The target is the probable transcriptional regulatory protein SUN_1622, or possibly one domain of it. The site is an acidic patch spanning a helix, a strand and nearby loops, with a few hydrophobic side chains among the carboxylates. All structures and binding effects described here are computed, not measured.

Target sequence: MGRAFEYRKAAKMKRWGTMSRVFPKLGKIITMAAKEGGLDPDMNPKLRTAILNAKAQNMPKDNIDAAIKRAAAKDAADIKEITYDVKAHYGVQMIVECATDNHTRTVANVKAILNRNGGEMLTSGSLNFMFTKKAVFVFDKTDDMDLEELELDLIDYGLEEIEEDVEPQENGNDKAIVRIYGEFTSFGELSKALEDKGIEVKKATIEYIANTPVELDEKQLEEIEALIDKLEDDEDVQNVFTNIN

Starting design, a 73-residue minibinder: SEEEERELKRLLLKIFKALKRDREEFERLAEELKRENPSAYELVMRVARENGGKGNVYYPAKWVIRKLRKEAQ

The two are predicted to dock like this:
């Protein structure tokens, strides 16, 4: 589950370049959150979370401030979230999460990408029982962390899974991280519990997690990753969640 | 007490993790629980019969704690 996301993170960073592709998508989320709940992060948890995620990706403060400012503009675009249910070869299923001011353009572009690359858009709701929305938090593992004690602390705040992993660095070294999953409705409680413990979270998101993953061989995975890459190249596409293990 | 409940949570997590992966360890820990907390043991055995160790371990552990709190009222 989280492994599929981390596997692709290195490839995504290499291909996209940080400034030209990642920052505009992060900026969209910041602008949307600020437009919905106001420009003050202290009074707007969604905005505070969006800023946290952007800082973790090294988005400059000036870019963050500009994204917030765009929410107050007289002609600010009305960006809405929409998801598409998708199937591809080899039993692969996808949730394509989009942020767009023009859903007609977005659906047309996504369909075109799918048709050219071995995918098919499904009737809305087709994948409702195949994925579960979950809260996901990632932070660096420190030597003084007692994960067993953390597990006990978090069990009453909707904890569903805690795992250790490594995150590849540009210098070739791996960095120890902790990833937790929780109930979708417990996002706020888990976030506050982590903050109260002084843990600096690097990622705080809602993700679609497949209930029954599929396994692909190397060649199948290469084909599906090419489709995912083309979907993620579209400016309206924020995330692609899959049932690949 | 709060500390006693935390220690029970710790034992319950060990038990439900063992149920998923190590039947022998599960049985050993369950016998320890039976001696120390018979009410919790009965609830754990109900979960083991109904669930067989499927799913996450946190929901059953919370359920046992919640039931024990309710019975203490």

The binder meets the site with helices 1 and 4. Substitutions are always in the binder, and residues numbered above 73 belong to the target. Each step modifies the current lead, initially the starting design, and is compared with it.

The first step is K to R at position 62, in helix 4, where the lysine rests against target I155. The substitution appears to have no real effect on predicted binding. The arginine hydrogen-bonds to the I155 backbone, packs against I155 and D156, and forms a salt bridge with E183, while binder Y58 loses contact with I155. The gains and loss may offset each other, and the substitution is not kept.

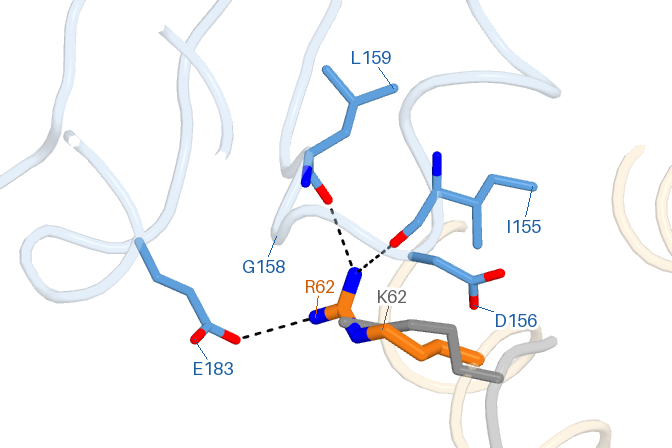
K to R at position 62 with target I155, D156, G158, L159 and E183, showing the old side chain in gray, the new one in orange and target residues in blue. Each close-up shows one of several predicted models, with close polar atoms joined by dashes; the description keeps to bonds found in a majority of the models.

Next is A to T at position 61, a helix 4 alanine that only grazes target I155. Once threonine is introduced, the design becomes a tighter binder in the prediction and takes over as the current lead. T61 also only grazes I155, though binder K9 now packs against L152. The larger side chain may settle the helices against the site, but its own contacts do not explain the gain.

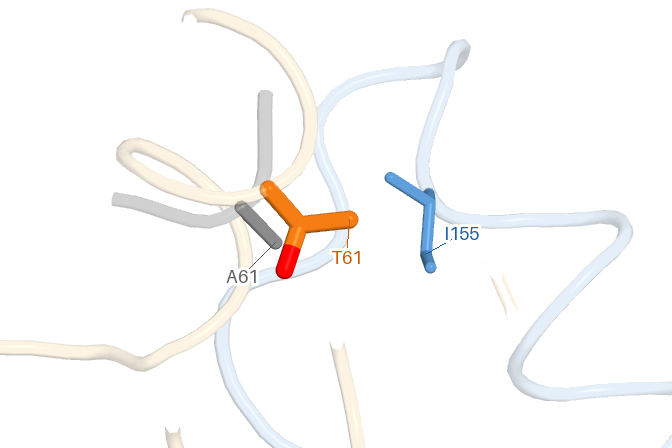
A to T at position 61, with target I155.

Step 3 is K to F at position 17, in helix 1, where the lysine forms a salt bridge with target E151. The variant's modelled grip is looser than before, and it is set aside. Phenylalanine hardly reaches E151, and binder K9 loses its packing against L152 and I155. An uncharged ring probably cannot replace an ion pair with this glutamate.

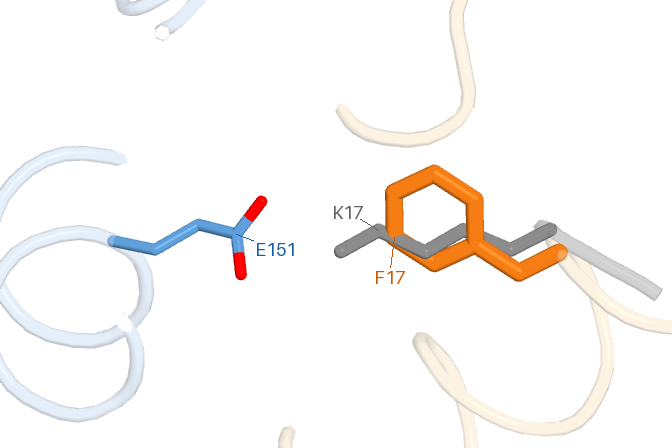
K to F at position 17, with target E151.

Step 4 pairs R to M at position 6 with K to H at position 9, both in helix 1. R6 forms salt bridges with target E149 and D153, hydrogen-bonds to the E149 backbone and lies against L152. K9 pairs with D156 and packs against L152 and I155. Carrying these substitutions, the binder is predicted to interact far more weakly than the current lead, and they are dropped. The complex cannot be modelled with confidence, so no new contacts can be assigned. Removing so much positive charge opposite an acidic helix is a plausible cause, though the substitutions cannot be judged separately.

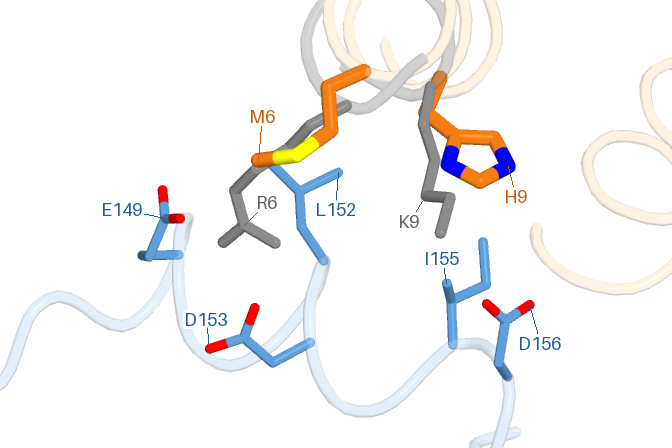
R to M at position 6 and K to H at position 9, with target E149, L152, D153, I155 and D156.

Step 5 is Y to R at position 59, in helix 4. The tyrosine hydrogen-bonds to target E160 and E183 and leans on E183. With this substitution, the complex is expected to form about as readily as before, so the current lead stays. The arginine finds no lasting partner. Either the tyrosine's bonds contribute little, or added positive charge near the glutamates makes up for them.

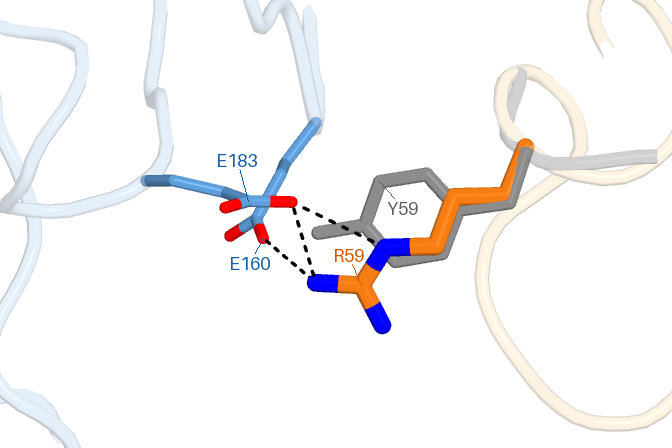
Y to R at position 59, with target E160 and E183.

Step 6 is I to T at position 15, a helix 1 residue with no consistent target contact. The substitution appears to leave predicted binding unchanged and is not kept. Threonine also stays clear of the target, which likely explains why the smaller, more polar side chain is tolerated.

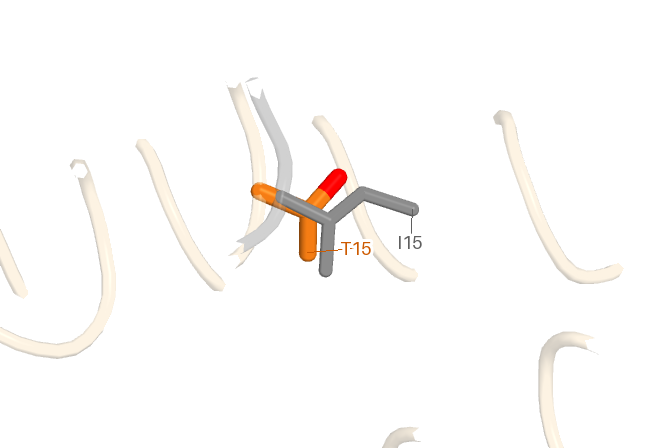
I to T at position 15, with no target residue close enough to draw.

Step 7 combines R to E at position 6 with L to I at position 13, both in helix 1. R6 bonds to target E149 and D153 and lies against L152, while L13 packs against E151. With both introduced, the design becomes a much weaker binder in the model and is discarded. E6 retains only the L152 packing, and I13 just brushes E151 and I155. A carboxylate beside E149 and D153 is probably repelled, although the poorer packing at position 13 may share the blame.

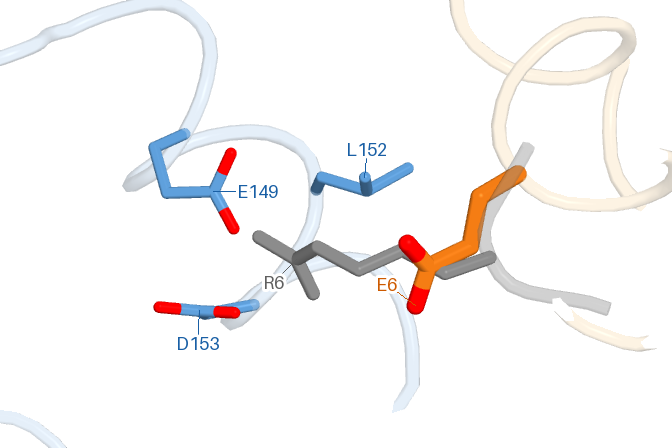
R to E at position 6, with target E149, L152 and D153.

Step 8 returns to Y to R at position 59, now with P to M at position 60. Y59 hydrogen-bonds to target E160 and E183, and its helix 4 neighbor P60 has no regular target contact. The variant's predicted grip is tighter than before, making it the current lead. This time R59 forms a salt bridge with E160, and binder N56, in a loop, packs against E160 and hydrogen-bonds to its backbone. M60 stays off the target, and binder K9 loses its hydrophobic contacts. Since R59 alone makes no difference, replacing the rigid proline may let the start of helix 4 adjust toward E160. Methionine is not tested alone.

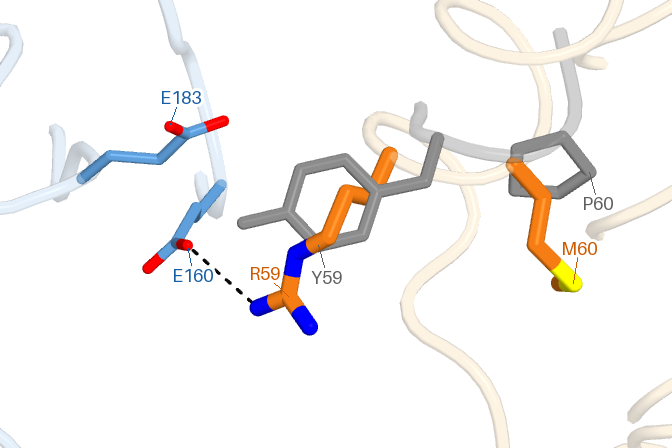
Y to R at position 59 and P to M at position 60, with target E160 and E183.

Step 9 pairs N to Q at position 56 with K to E at position 62. N56 holds the backbone of target E160, and K62, in the current lead, packs against I155 and pairs with E183. The resulting interaction is computed to be far weaker than that of the current lead, and neither substitution is kept. Q56 preserves the backbone hydrogen bond but not the packing, while E62 loses the salt bridge and scarcely meets I155. Binder R59 also lets go of E160, and T61 of I155. Charge reversal near E183 is a likely cause, but the longer amide may contribute.

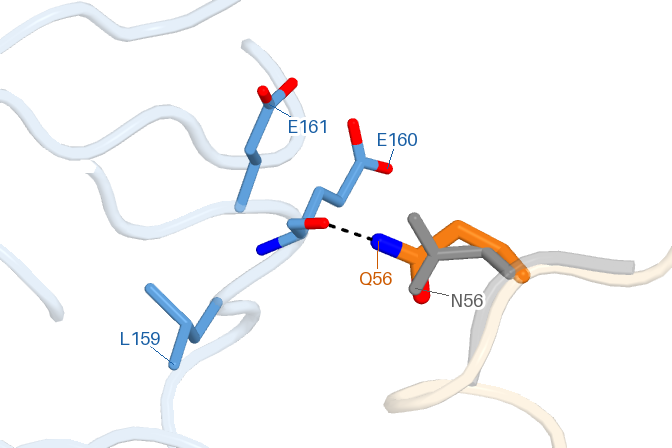
N to Q at position 56, with target L159, E160 and E161.

Step 10 is R to S at position 10 with N to L at position 56. R10, in helix 1, pairs with target E149 and packs against L152, and N56 bonds to the E160 backbone. If the binder undergoes both, its complex is predicted to form much less readily, so the current lead stands. Serine keeps the L152 contact but has no charge for E149. Leucine has no hydrogen-bonding side chain and only skims E160. Losing polar anchors in separate parts of the site probably accounts for the drop, in unknown shares.

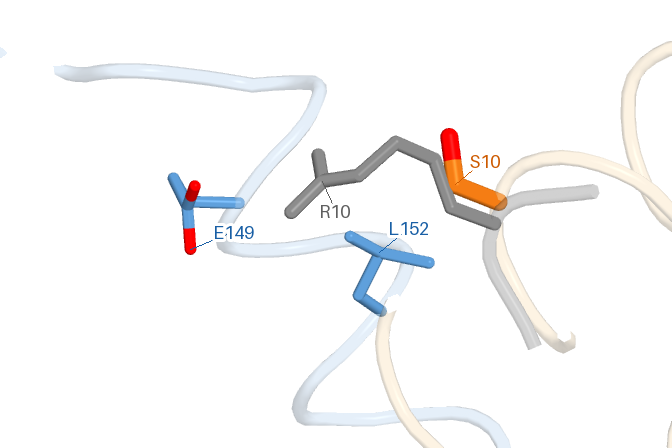
R to S at position 10, with target E149 and L152.

Step 11 combines R to Y at position 6 with R to K at position 10. Both arginines pair with target E149 and pack against L152, and R6 also reaches D153. Together the substitutions appear to have little effect on modelled binding, and they are not carried forward. Y6 and K10 still lie against L152, K10 forms a salt bridge with E148, and binder K9 hydrogen-bonds to the L152 backbone. The R6 salt bridges thus seem dispensable, at least when the packing survives and the neighbors remain positive.

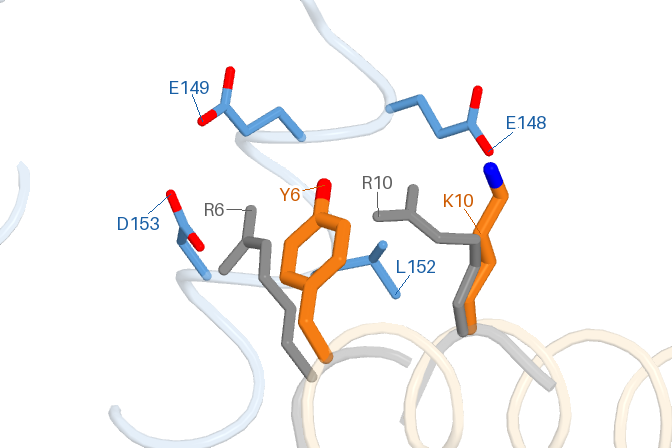
R to Y at position 6 and R to K at position 10, with target E148, E149, L152 and D153.

Step 12 is E to R at position 36 with K to R at position 62. E36, in helix 2, has no sustained target contact, while K62 meets target I155 and E183. Once both are introduced, the design is predicted to bind more tightly and becomes the current lead. R62 keeps the E183 salt bridge, hydrogen-bonds to the backbones of I155 and L159, and packs against I155, D156 and G158. Its broad guanidinium group suits a cluster of backbone carbonyls. R36 remains off the interface but may attract the acidic site from a distance. Arginine 62 alone makes no difference in the starting design, so the gain may depend on R36 or on the substitutions kept since.

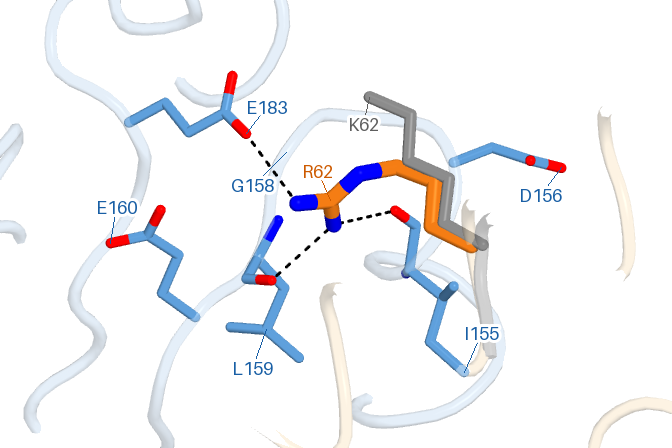
K to R at position 62, with target I155, D156, G158, L159, E160 and E183.

Step 13 is L to V at position 8, a helix 1 residue that does not engage the target. The variant's computed grip is no tighter or looser than before, and it is not kept. Valine makes no lasting contact either. Binder K9 regains packing against L152 and I155, and Y58 against I155, which suggests that these contacts matter little.

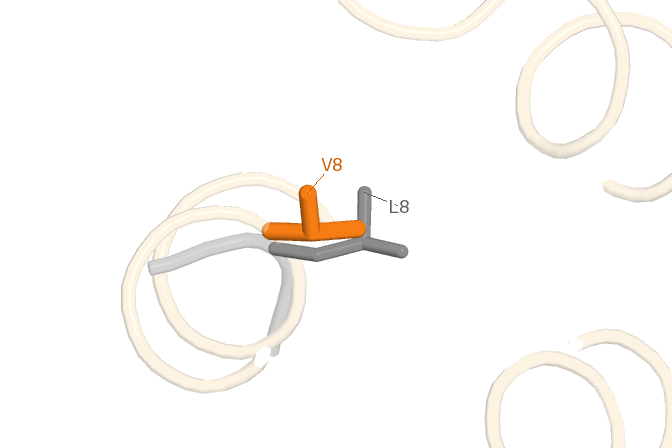
L to V at position 8, with no target residue close enough to draw.

Step 14 pairs N to D at position 56 with R to K at position 62. N56 bonds to the target E160 backbone, and R62 to the I155 and L159 backbones and to E183. Carrying both substitutions, the binder forms a predicted interaction far weaker than that of the current lead, which is retained. D56 loses the hydrogen bond and hardly contacts E160, and K62 keeps only its I155 packing. Aspartate lacks the amide's donor group and brings negative charge toward a glutamate, so it plausibly compounds the loss of the arginine's bonds.

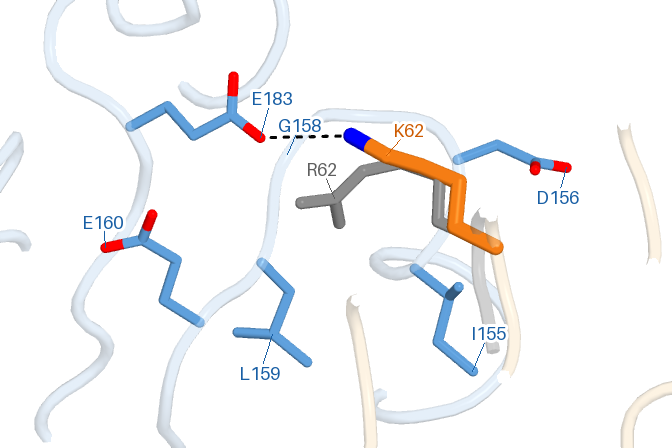
R to K at position 62, with target I155, D156, G158, L159, E160 and E183.

Step 15 is K to E at position 14, a helix 1 lysine with no stable target partner. With this substitution, the complex is expected to form as readily as before, and the current lead stays. The glutamate has no partner either, so charge reversal seems tolerable where the side chain does not meet the site.

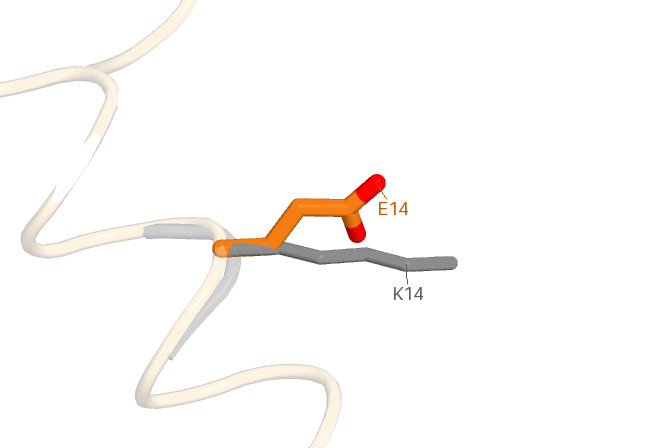
K to E at position 14, with no target residue close enough to draw.

Step 16 repeats K to E at position 14 and adds K to Q at position 67, in helix 4. Neither lysine holds on to the target. The pair appears to have no effect on predicted binding and is not kept. Neither new residue makes a lasting contact, though binder K9 again packs against I155. This tolerance suggests that placement matters more than net charge.

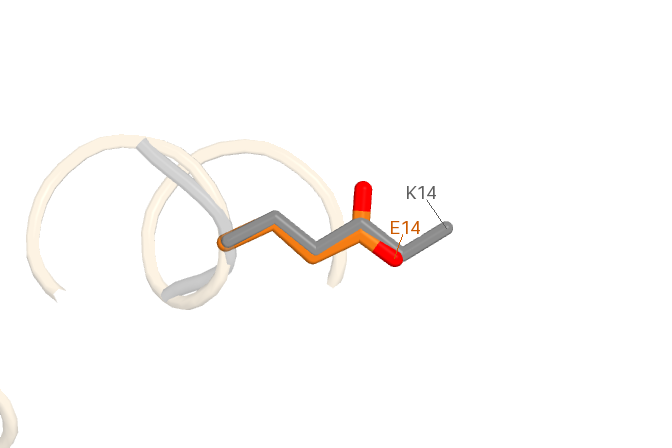
K to E at position 14, with no target residue near enough to show.

Step 17 combines L to V at position 8 with K to Q at position 67, both without steady target contacts. With these introduced, the design is neither a tighter nor a weaker binder in the prediction, and the current lead stands. V8 and Q67 stay off the interface, and binder K9 packs against L152 and I155, again without apparent benefit.

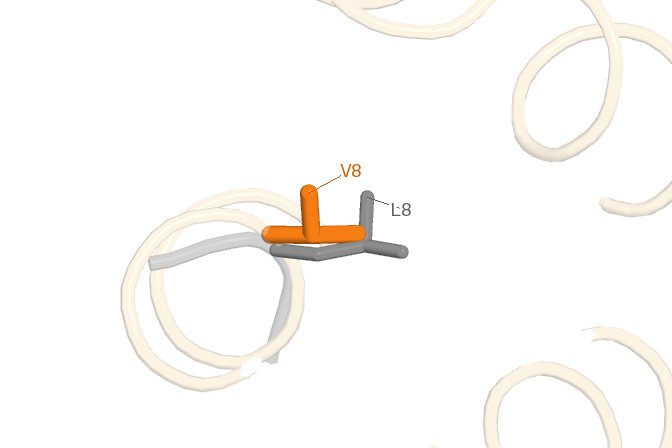
L to V at position 8, with no target residue near enough to show.

The best design overall comes from step 12. It carries E to R at position 36, Y to R at position 59, P to M at position 60, A to T at position 61 and K to R at position 62. It is predicted to bind far better than the starting design, with a confidently modelled interface.

Final design: SEEEERELKRLLLKIFKALKRDREEFERLAEELKRRNPSAYELVMRVARENGGKGNVYRMTRWVIRKLRKEAQ

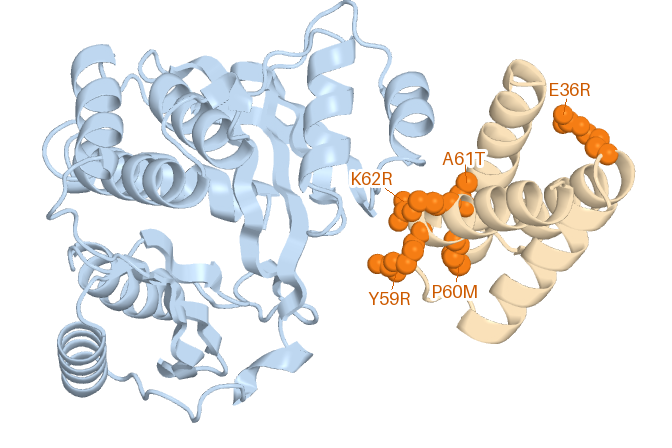
The whole final complex, with the target in pale blue, the binder in pale orange and side chains that differ from the start as orange spheres.

For this target, the predictions favor long, positive side chains aimed at its carboxylates. On binder helix 1, R6 and R10 serve target E149 and cover L152, R6 also reaches D153, K9 pairs with D156, and K17 with E151. Tyrosine at 6 with lysine at 10 is an acceptable alternative. On binder helix 4, R59 pairs with target E160, R62 joins E183 and the I155 and L159 backbones, and R66 and R69 bond to D156.

Among uncharged binder residues, the models favor threonine at 61 against target I155, methionine at 60 alongside R59, and a short amide at 56 for the E160 backbone. L13 packs against target E151, while Y58, never varied, hydrogen-bonds to it and lies along the strand. Binder positions 8, 14, 15 and 67 tolerate the substitutions tried.

The predictions disfavor phenylalanine in place of K17. On the evidence of paired substitutions only, they also disfavor acidic residues at binder positions 6, 56 or 62, replacing N56, and stripping positive charge from position 10 or from 6 and 9 together.